# Design review: a minibinder for CesT

The binder covers a mixed surface on the Tir chaperone protein CesT from Vibrio mangrovi: a helix rich in leucine and alanine, neighbouring strands bearing an arginine, their flanking loops, and a helix near the C-terminus.

Target sequence: MLHHQQIRSMIERQLSHPGLFDSSGKACYQNPDGHGCFLWIPEGEPVIYIYGCLLDIEPRVDGQLLAHALALNLEREMSGSGAIALNTQTHQLVFRMTYPVQRDTNITPLITQFLNRLVQLRQELQQGRGGRGKPSSGRERQTVPVFLQSGSLAWLHQTD

Starting binder, 87 residues in three helices: NQSDQQEMFQMYNFLQAAAQIISALVEQTGGKDKELKKLAKEFQEYFDYFSEKFFEGGADFEEMERIFEELMKIRKEFLKEYEKAQQ

All structures here are computed, and every binding verdict is a prediction rather than a measurement.

The binder's first helix runs from target Gln102 past Arg96 to Leu66 and Leu70. Its second helix meets target Trp155, and its third lies against target Ala67, Leu70 and Ala71. Each candidate makes substitutions in the current lead, initially this starting binder.

## 1. Phe9Gln + Phe14Tyr + Leu25Gln

In the first helix, binder Phe9 touches target Thr98 and Leu156, Phe14 meets target Asn73, and Leu25 covers target Gly63, Leu66 and Ala67. With these substitutions, the binder is expected to bind far less tightly. No reliable pose emerges, possibly because two hydrophobic contact residues turn polar at once.

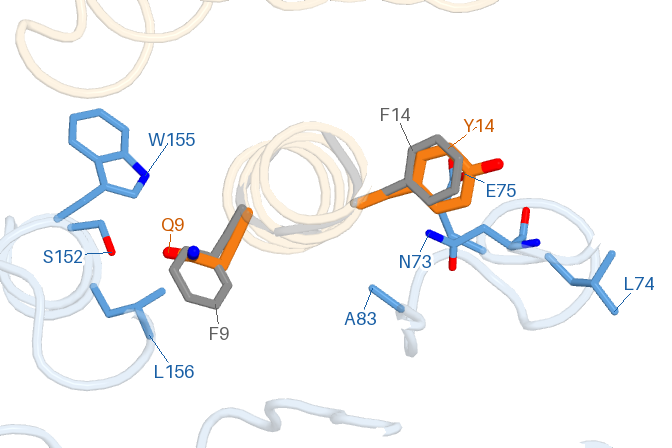
Phe14Tyr and Phe9Gln are overlaid on the earlier pose near target Asn73 and Leu156, with old side chains gray, new ones orange and target residues blue. Only one of the repeated predictions is pictured each time, with dashes for its possible hydrogen bonds; the text follows the consensus of the predictions, so the two can differ.

## 2. Phe9Tyr + Ile21Leu

Binder Phe9 rests on target Thr98 and Leu156, and Ile21, further along the helix, on target Leu66 and Leu70. The predicted binding verdict is an improvement, and this becomes the current lead. Tyr9 now meets target Val47 and Pro100, Leu21 meets target Ala69 and Leu70, and binder Phe78 also reaches Leu70. Both substitutions keep their general character and may simply fit better, though neither is tested alone.

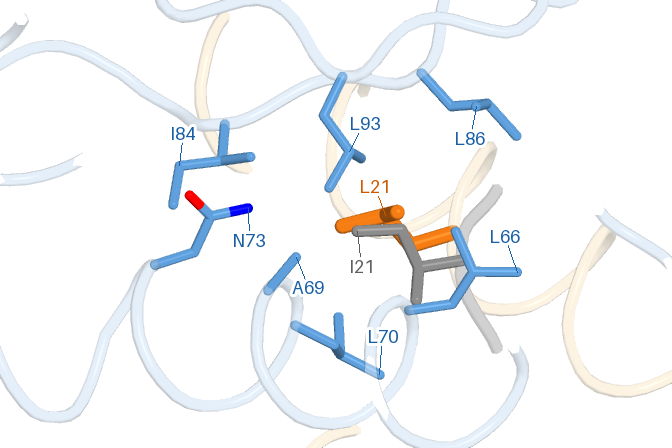
Ile21Leu is shown with target Leu66, Ala69 and Leu70.

## 3. Ile22Ala + Leu79Phe

Binder Ile22 touches target Leu70, while Leu79, in the third helix, covers target Ala67, Leu70 and Ala71. The computed verdict is a large loss. The binder cannot be placed with confidence. Shrinking one side chain while enlarging another may spoil the fit around target Leu70.

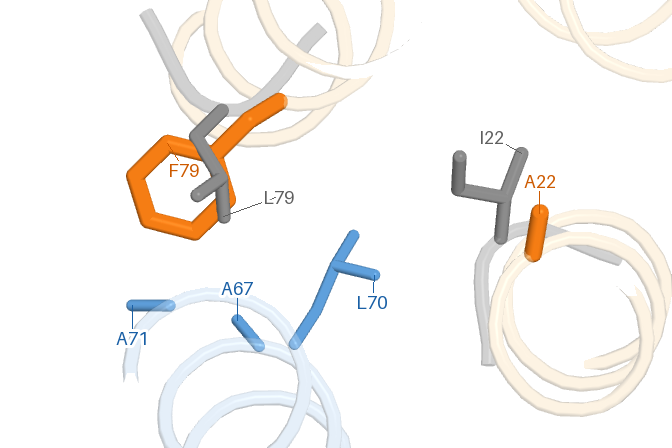
Leu79Phe and Ile22Ala appear with target Ala67, Leu70 and Ala71.

## 4. Tyr9Phe + Leu79Pro

Binder Tyr9 contacts target Val47 and Pro100, and Leu79 contacts target Ala67, Leu70 and Ala71. In this variant, modelled binding is far weaker than in the current lead. The pose changes: Phe9 lands on a patch including target Cys28 and Phe38, and Pro79 holds no lasting contact. Since the starting binder accommodates Phe9, proline disrupting the third helix is the likelier cause.

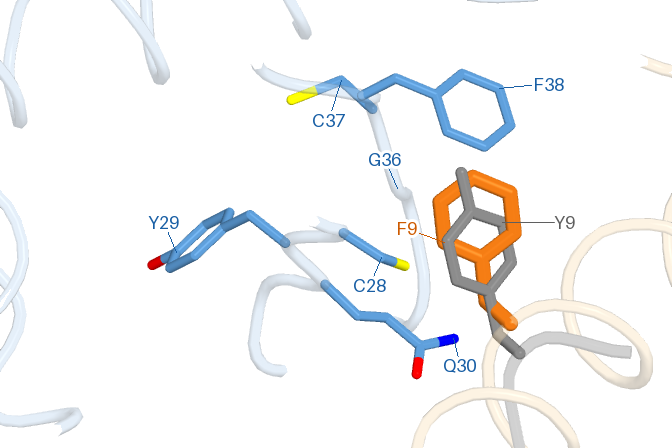
Tyr9Phe is shown near target Cys28, Gln30 and Phe38, with the old binder overlaid on the new pose.

## 5. Leu21Ile + Phe78Asp

Binder Leu21 touches target Ala69 and Leu70, and third-helix Phe78 shares Leu70. The prediction is a probable large impairment. Ile21 still meets target Leu66, Leu70 and Ile84, but Asp78 disengages, and binder Arg75 and Leu79 lose some packing. Isoleucine is tolerated in the starting binder, so suspicion falls on the charge introduced beside a hydrophobic patch.

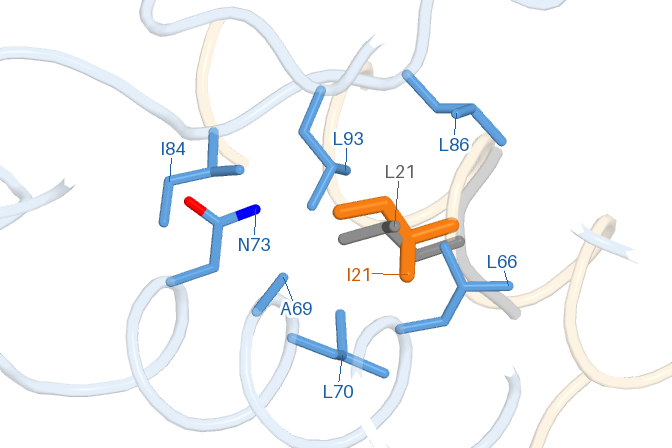
Leu21Ile appears with target Leu66, Leu70 and Ile84.

## 6. Gln20Glu + Phe78Tyr

Binder Gln20, in the first helix, hydrogen-bonds to the backbone of target Leu86, and Phe78 leans on target Leu70. With this pair, the binder is expected to bind about as tightly, and the current lead stays. Glu20 keeps the hydrogen bond, forms a salt bridge with target Arg96 and touches target Phe147, while Tyr78 only grazes Leu70. The effects may cancel, or both may be small.

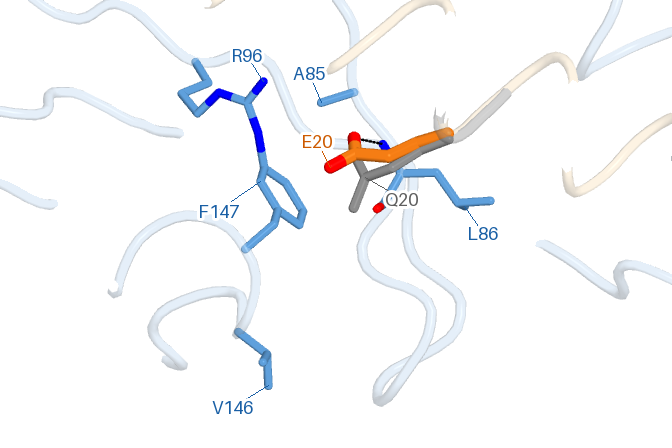
Gln20Glu is shown with target Leu86, Arg96 and Phe147.

## 7. Tyr9Phe + Leu21Pro

Binder Tyr9 sits against target Val47 and Pro100, and Leu21 against target Ala69 and Leu70. Predicted binding worsens sharply. No dependable pose is found. Proline lacks the backbone hydrogen that a helix needs, so it probably distorts the binder's main contact helix.

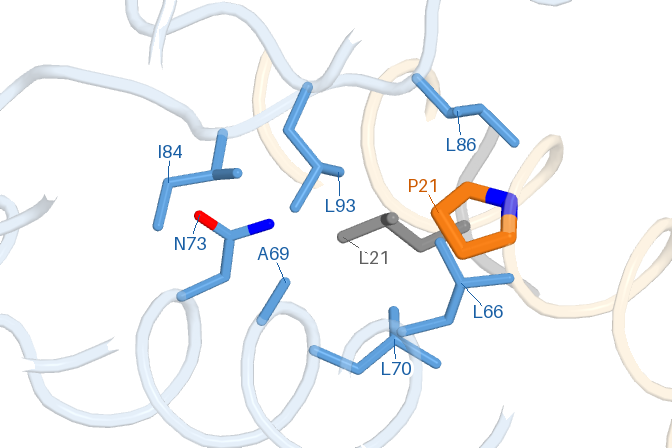
Leu21Pro appears with target Leu66, Ala69 and Leu70.

## 8. Gln6Leu + Ala24Ser

In the first helix, binder Gln6 contacts target Tyr99 and Pro100, and Ala24 brushes target Leu66 and Leu86. This pair is computed as a large loss. Leu6 retains only Pro100, and Ser24 remains in marginal contact. A hydroxyl may be unwelcome beside the target leucines, but these modest changes do not explain so large a drop.

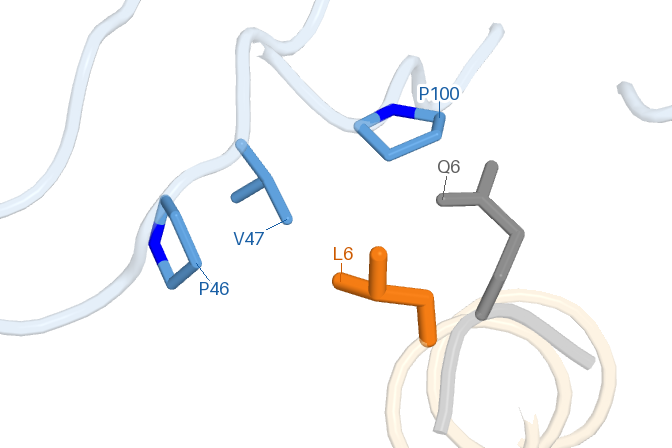
Gln6Leu is shown near target Pro46, Val47 and Pro100, with the old binder overlaid on the new pose.

## 9. Gln5Asp + Asn13Leu + Leu79Met

Binder Gln5 has no stable contact, Asn13 hydrogen-bonds to both the side chain and backbone of target Arg96, and Leu79 covers target Ala67, Leu70 and Ala71. The variant's predicted hold is far weaker than the current lead's. The pose shifts, Met79 misses target Ala71, and binder Gln16 loses its bond to Arg96. Leu13 can hydrogen-bond only through its backbone, so a weakened polar network is a plausible cause.

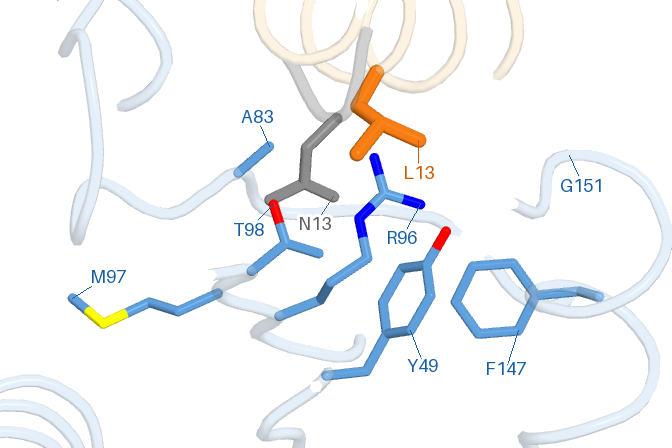
Asn13Leu appears with target Arg96, Met97 and Thr98.

## 10. Gln2Met + Tyr9Asn + Phe78Asp

Binder Gln2 touches target Gln102, Tyr9 touches target Val47 and Pro100, and Phe78 touches target Leu70. Modelling indicates a probable severe impairment. The binder's placement becomes uncertain, perhaps because aromatic packing disappears at both ends of the interface.

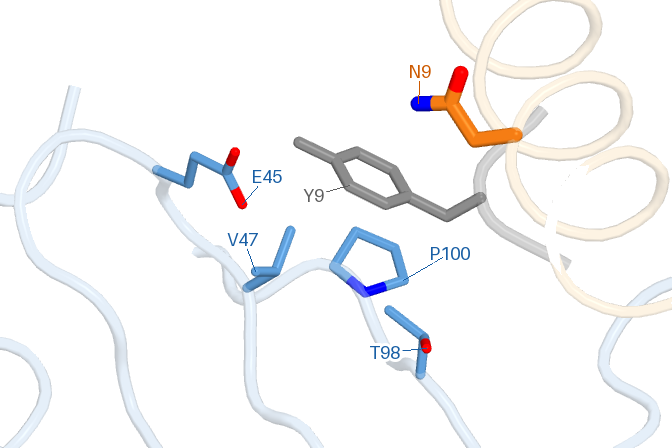
Tyr9Asn is shown with target Val47, Thr98 and Pro100.

## 11. Asn13Gln + Ala18Val + Leu21Gly

Binder Asn13 bonds to target Arg96, Ala18 skims target Leu70, and Leu21 rests on target Ala69 and Leu70. With these substitutions, the binder is expected to bind much less tightly. No trustworthy pose results. Glycine removes a packing side chain and favors helices poorly, though the longer Gln13 or bulkier Val18 could also contribute.

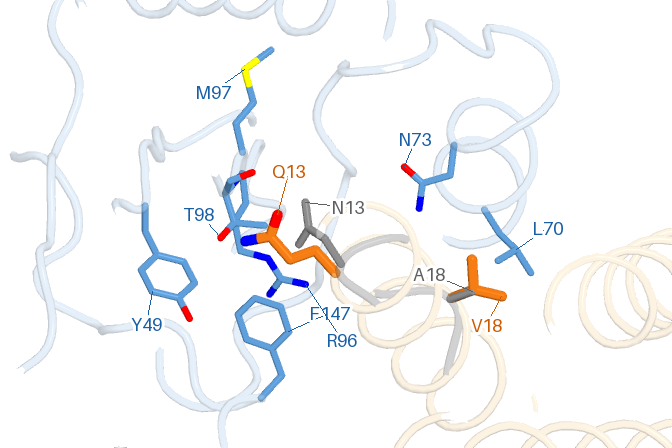
Asn13Gln and Ala18Val are overlaid on the earlier pose near target Arg96 and Leu70.

## 12. Gln20Glu + Gln28Asn

Binder Gln20 bonds to the backbone of target Leu86, and Gln28, late in the first helix, lies against target Arg60 and Gly63. Predicted binding improves, making this the current lead. Glu20 keeps its bond and adds a salt bridge to target Arg96, while Asn28 hydrogen-bonds to the backbones of target Pro59 and Arg60. The shorter amide may suit that loop. Gln20Glu brings no net gain in candidate 6, which hints at a role for Asn28 without isolating it.

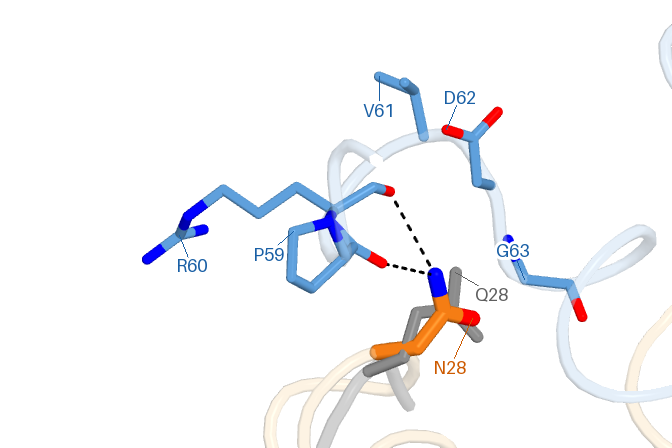
Gln28Asn appears with target Pro59, Arg60 and Gly63.

## 13. Gln16Asp + Glu20Trp + Asn28Lys

Binder Gln16 contacts target Arg96 and Phe147, Glu20 links target Leu86 and Arg96, and Asn28 bonds to target Pro59 and Arg60. The computed verdict is a heavy loss. In a shifted pose, Asp16 forms a salt bridge with Arg96, Trp20 meets target Thr88, and Lys28 reaches target Val61 and Leu66. The new charge pair apparently cannot make up for the lost hydrogen bonds or the tryptophan's bulk.

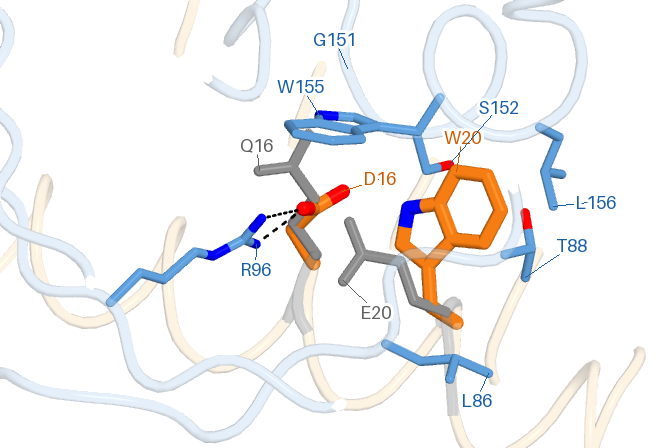
Glu20Trp and Gln16Asp are shown with target Leu86, Thr88 and Arg96.

## 14. Ile22Pro + Phe55Arg + Glu56Lys

Binder Ile22 lightly touches target Leu70. In the second helix, Phe55 rests on target Leu153 and Leu156, while Glu56 has no regular partner. This variant's modelled binding is far weaker than the current lead's. The pose shifts, Pro22 and Lys56 make no lasting contact, and Arg55 merely brushes target Gln158 and Asp160. Binder Tyr9 and Asn13 also lose contacts, consistent with proline distorting the first helix, although the new charges may matter too.

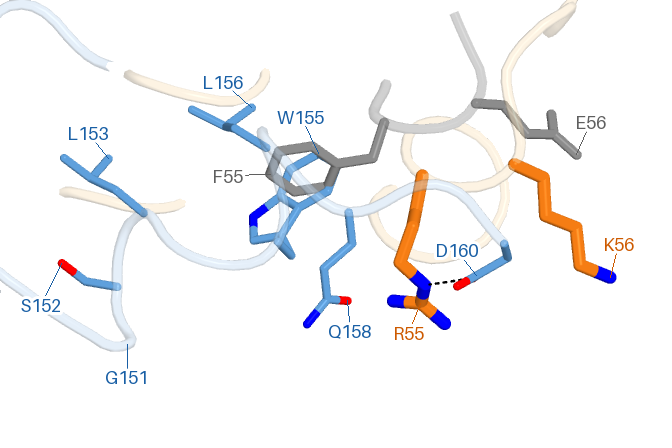
Phe55Arg and Glu56Lys appear with target Leu153, Leu156, Gln158 and Asp160.

## 15. Ala17Gly + Phe54Leu + Asp60Glu

Binder Ala17 sits on target Ala85, Phe54 touches target Leu156, and Asp60, in a binder loop, has no stable contact. The prediction is a probable impairment. Gly17 scarcely reaches the target, Leu54 moves to target Trp155, and Glu60 stays unengaged. Losing a snug methyl group or an aromatic ring may outweigh a new salt bridge between binder Glu7 and target Arg76.

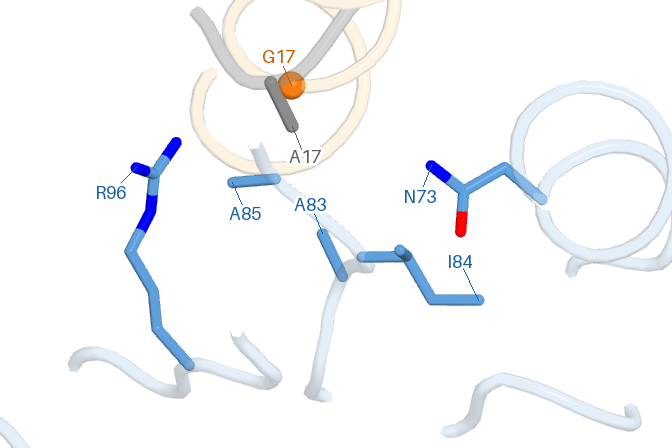
Ala17Gly is shown with target Ile84, Ala85 and Arg96.

## 16. Gln6Ile + Phe14Asn + Lys76Arg

Binder Gln6 touches target Tyr99 and Pro100, Phe14 lies against target Arg76, Gly82 and Ala83, and third-helix Lys76 has no consistent partner. With these substitutions, the binder is expected to bind more tightly, and it becomes the current lead. Ile6 keeps both contacts, Asn14 hydrogen-bonds to the backbone of target Asn73, and binder Arg76 lies on target Leu74. Binder Gln5 also gains a bond to target Gln102. Added hydrogen bonding and wider packing may both help, but their shares cannot be separated.

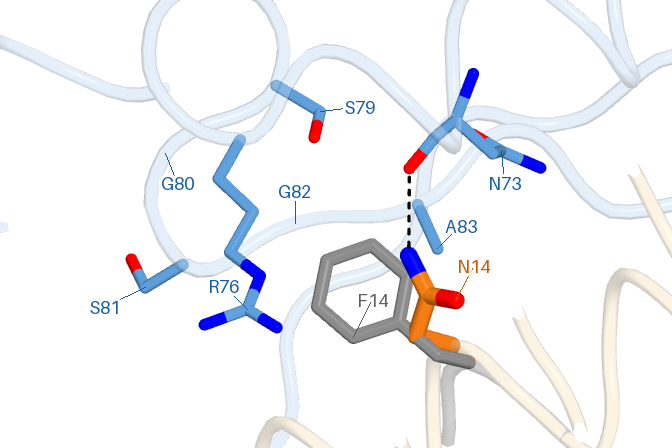
Phe14Asn appears with target Asn73, Arg76, Gly82 and Ala83.

## 17. Gln5Leu + Ile22Thr

Binder Gln5 touches target Pro100 and bonds to target Gln102, while Ile22 meets target Leu70. Predicted binding holds about steady, and the current lead stays. Leu5 keeps Pro100 and trades the hydrogen bond for packing against target Trp155 and Leu156, perhaps an even exchange. Thr22, branched like isoleucine, still reaches Leu70.

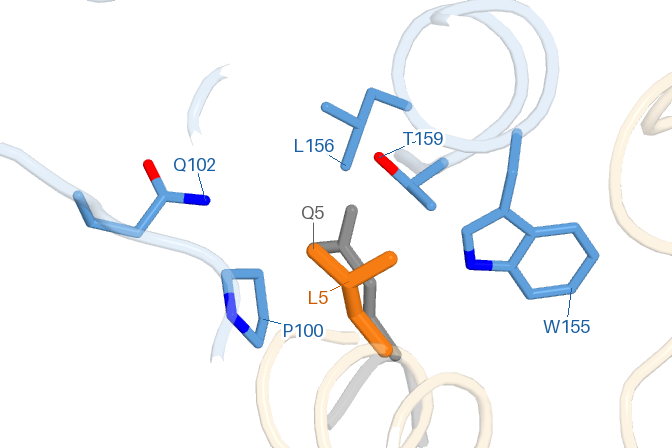
Gln5Leu is shown with target Pro100, Gln102, Trp155 and Leu156.

## The final design and what CesT wants

Candidate 16 is the best overall, with a confidently modelled interface and predicted binding far better than the starting binder's. It carries Gln6Ile + Phe9Tyr + Phe14Asn + Gln20Glu + Ile21Leu + Gln28Asn + Lys76Arg.

Final sequence: NQSDQIEMYQMYNNLQAAAELISALVENTGGKDKELKKLAKEFQEYFDYFSEKFFEGGADFEEMERIFEELMKIRREFLKEYEKAQQ

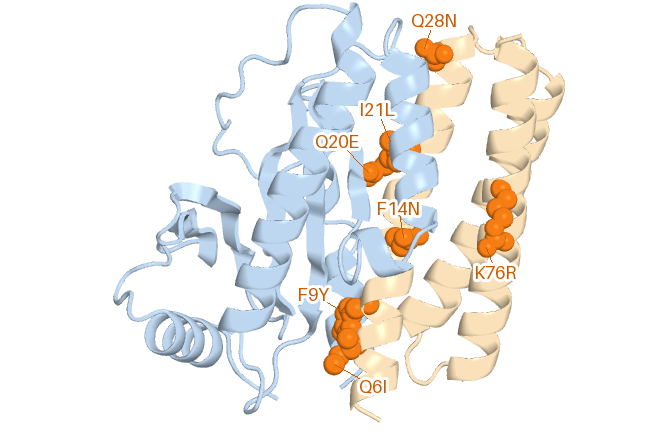
The whole final complex shows the target in pale blue and the binder in pale orange, with side chains that differ from the start as orange spheres.

The predictions favor hydrophobic cover over the target helix around Leu70, supplied by binder Leu21, Ile22, Leu25, Phe78, Leu79 and Tyr82. Binder Met72, Arg75 and Arg76 extend that cover to target Leu74. Threonine at binder position 22 and tyrosine at 78 appear tolerable.

Along the target strands, they favor hydrogen-bonding side chains facing Arg96, namely binder Asn13 and Gln16, with a small Ala17 against target Ala85. Binder Glu20 can pair with Arg96, though it is not among the final model's main contacts. Short amides at binder positions 14 and 28 suit the nearby target backbone. Binder Ile6 and Tyr9 cover target Pro100, while Gln2 and Gln5 bond to target Gln102.

Because every candidate combines substitutions, these preferences remain inferences. The predictions argue against proline or glycine in the contact helices, aspartate facing target Leu70, stripping hydrophobic side chains from the cover over that helix, and replacing the polar partners of target Arg96 with hydrophobic ones.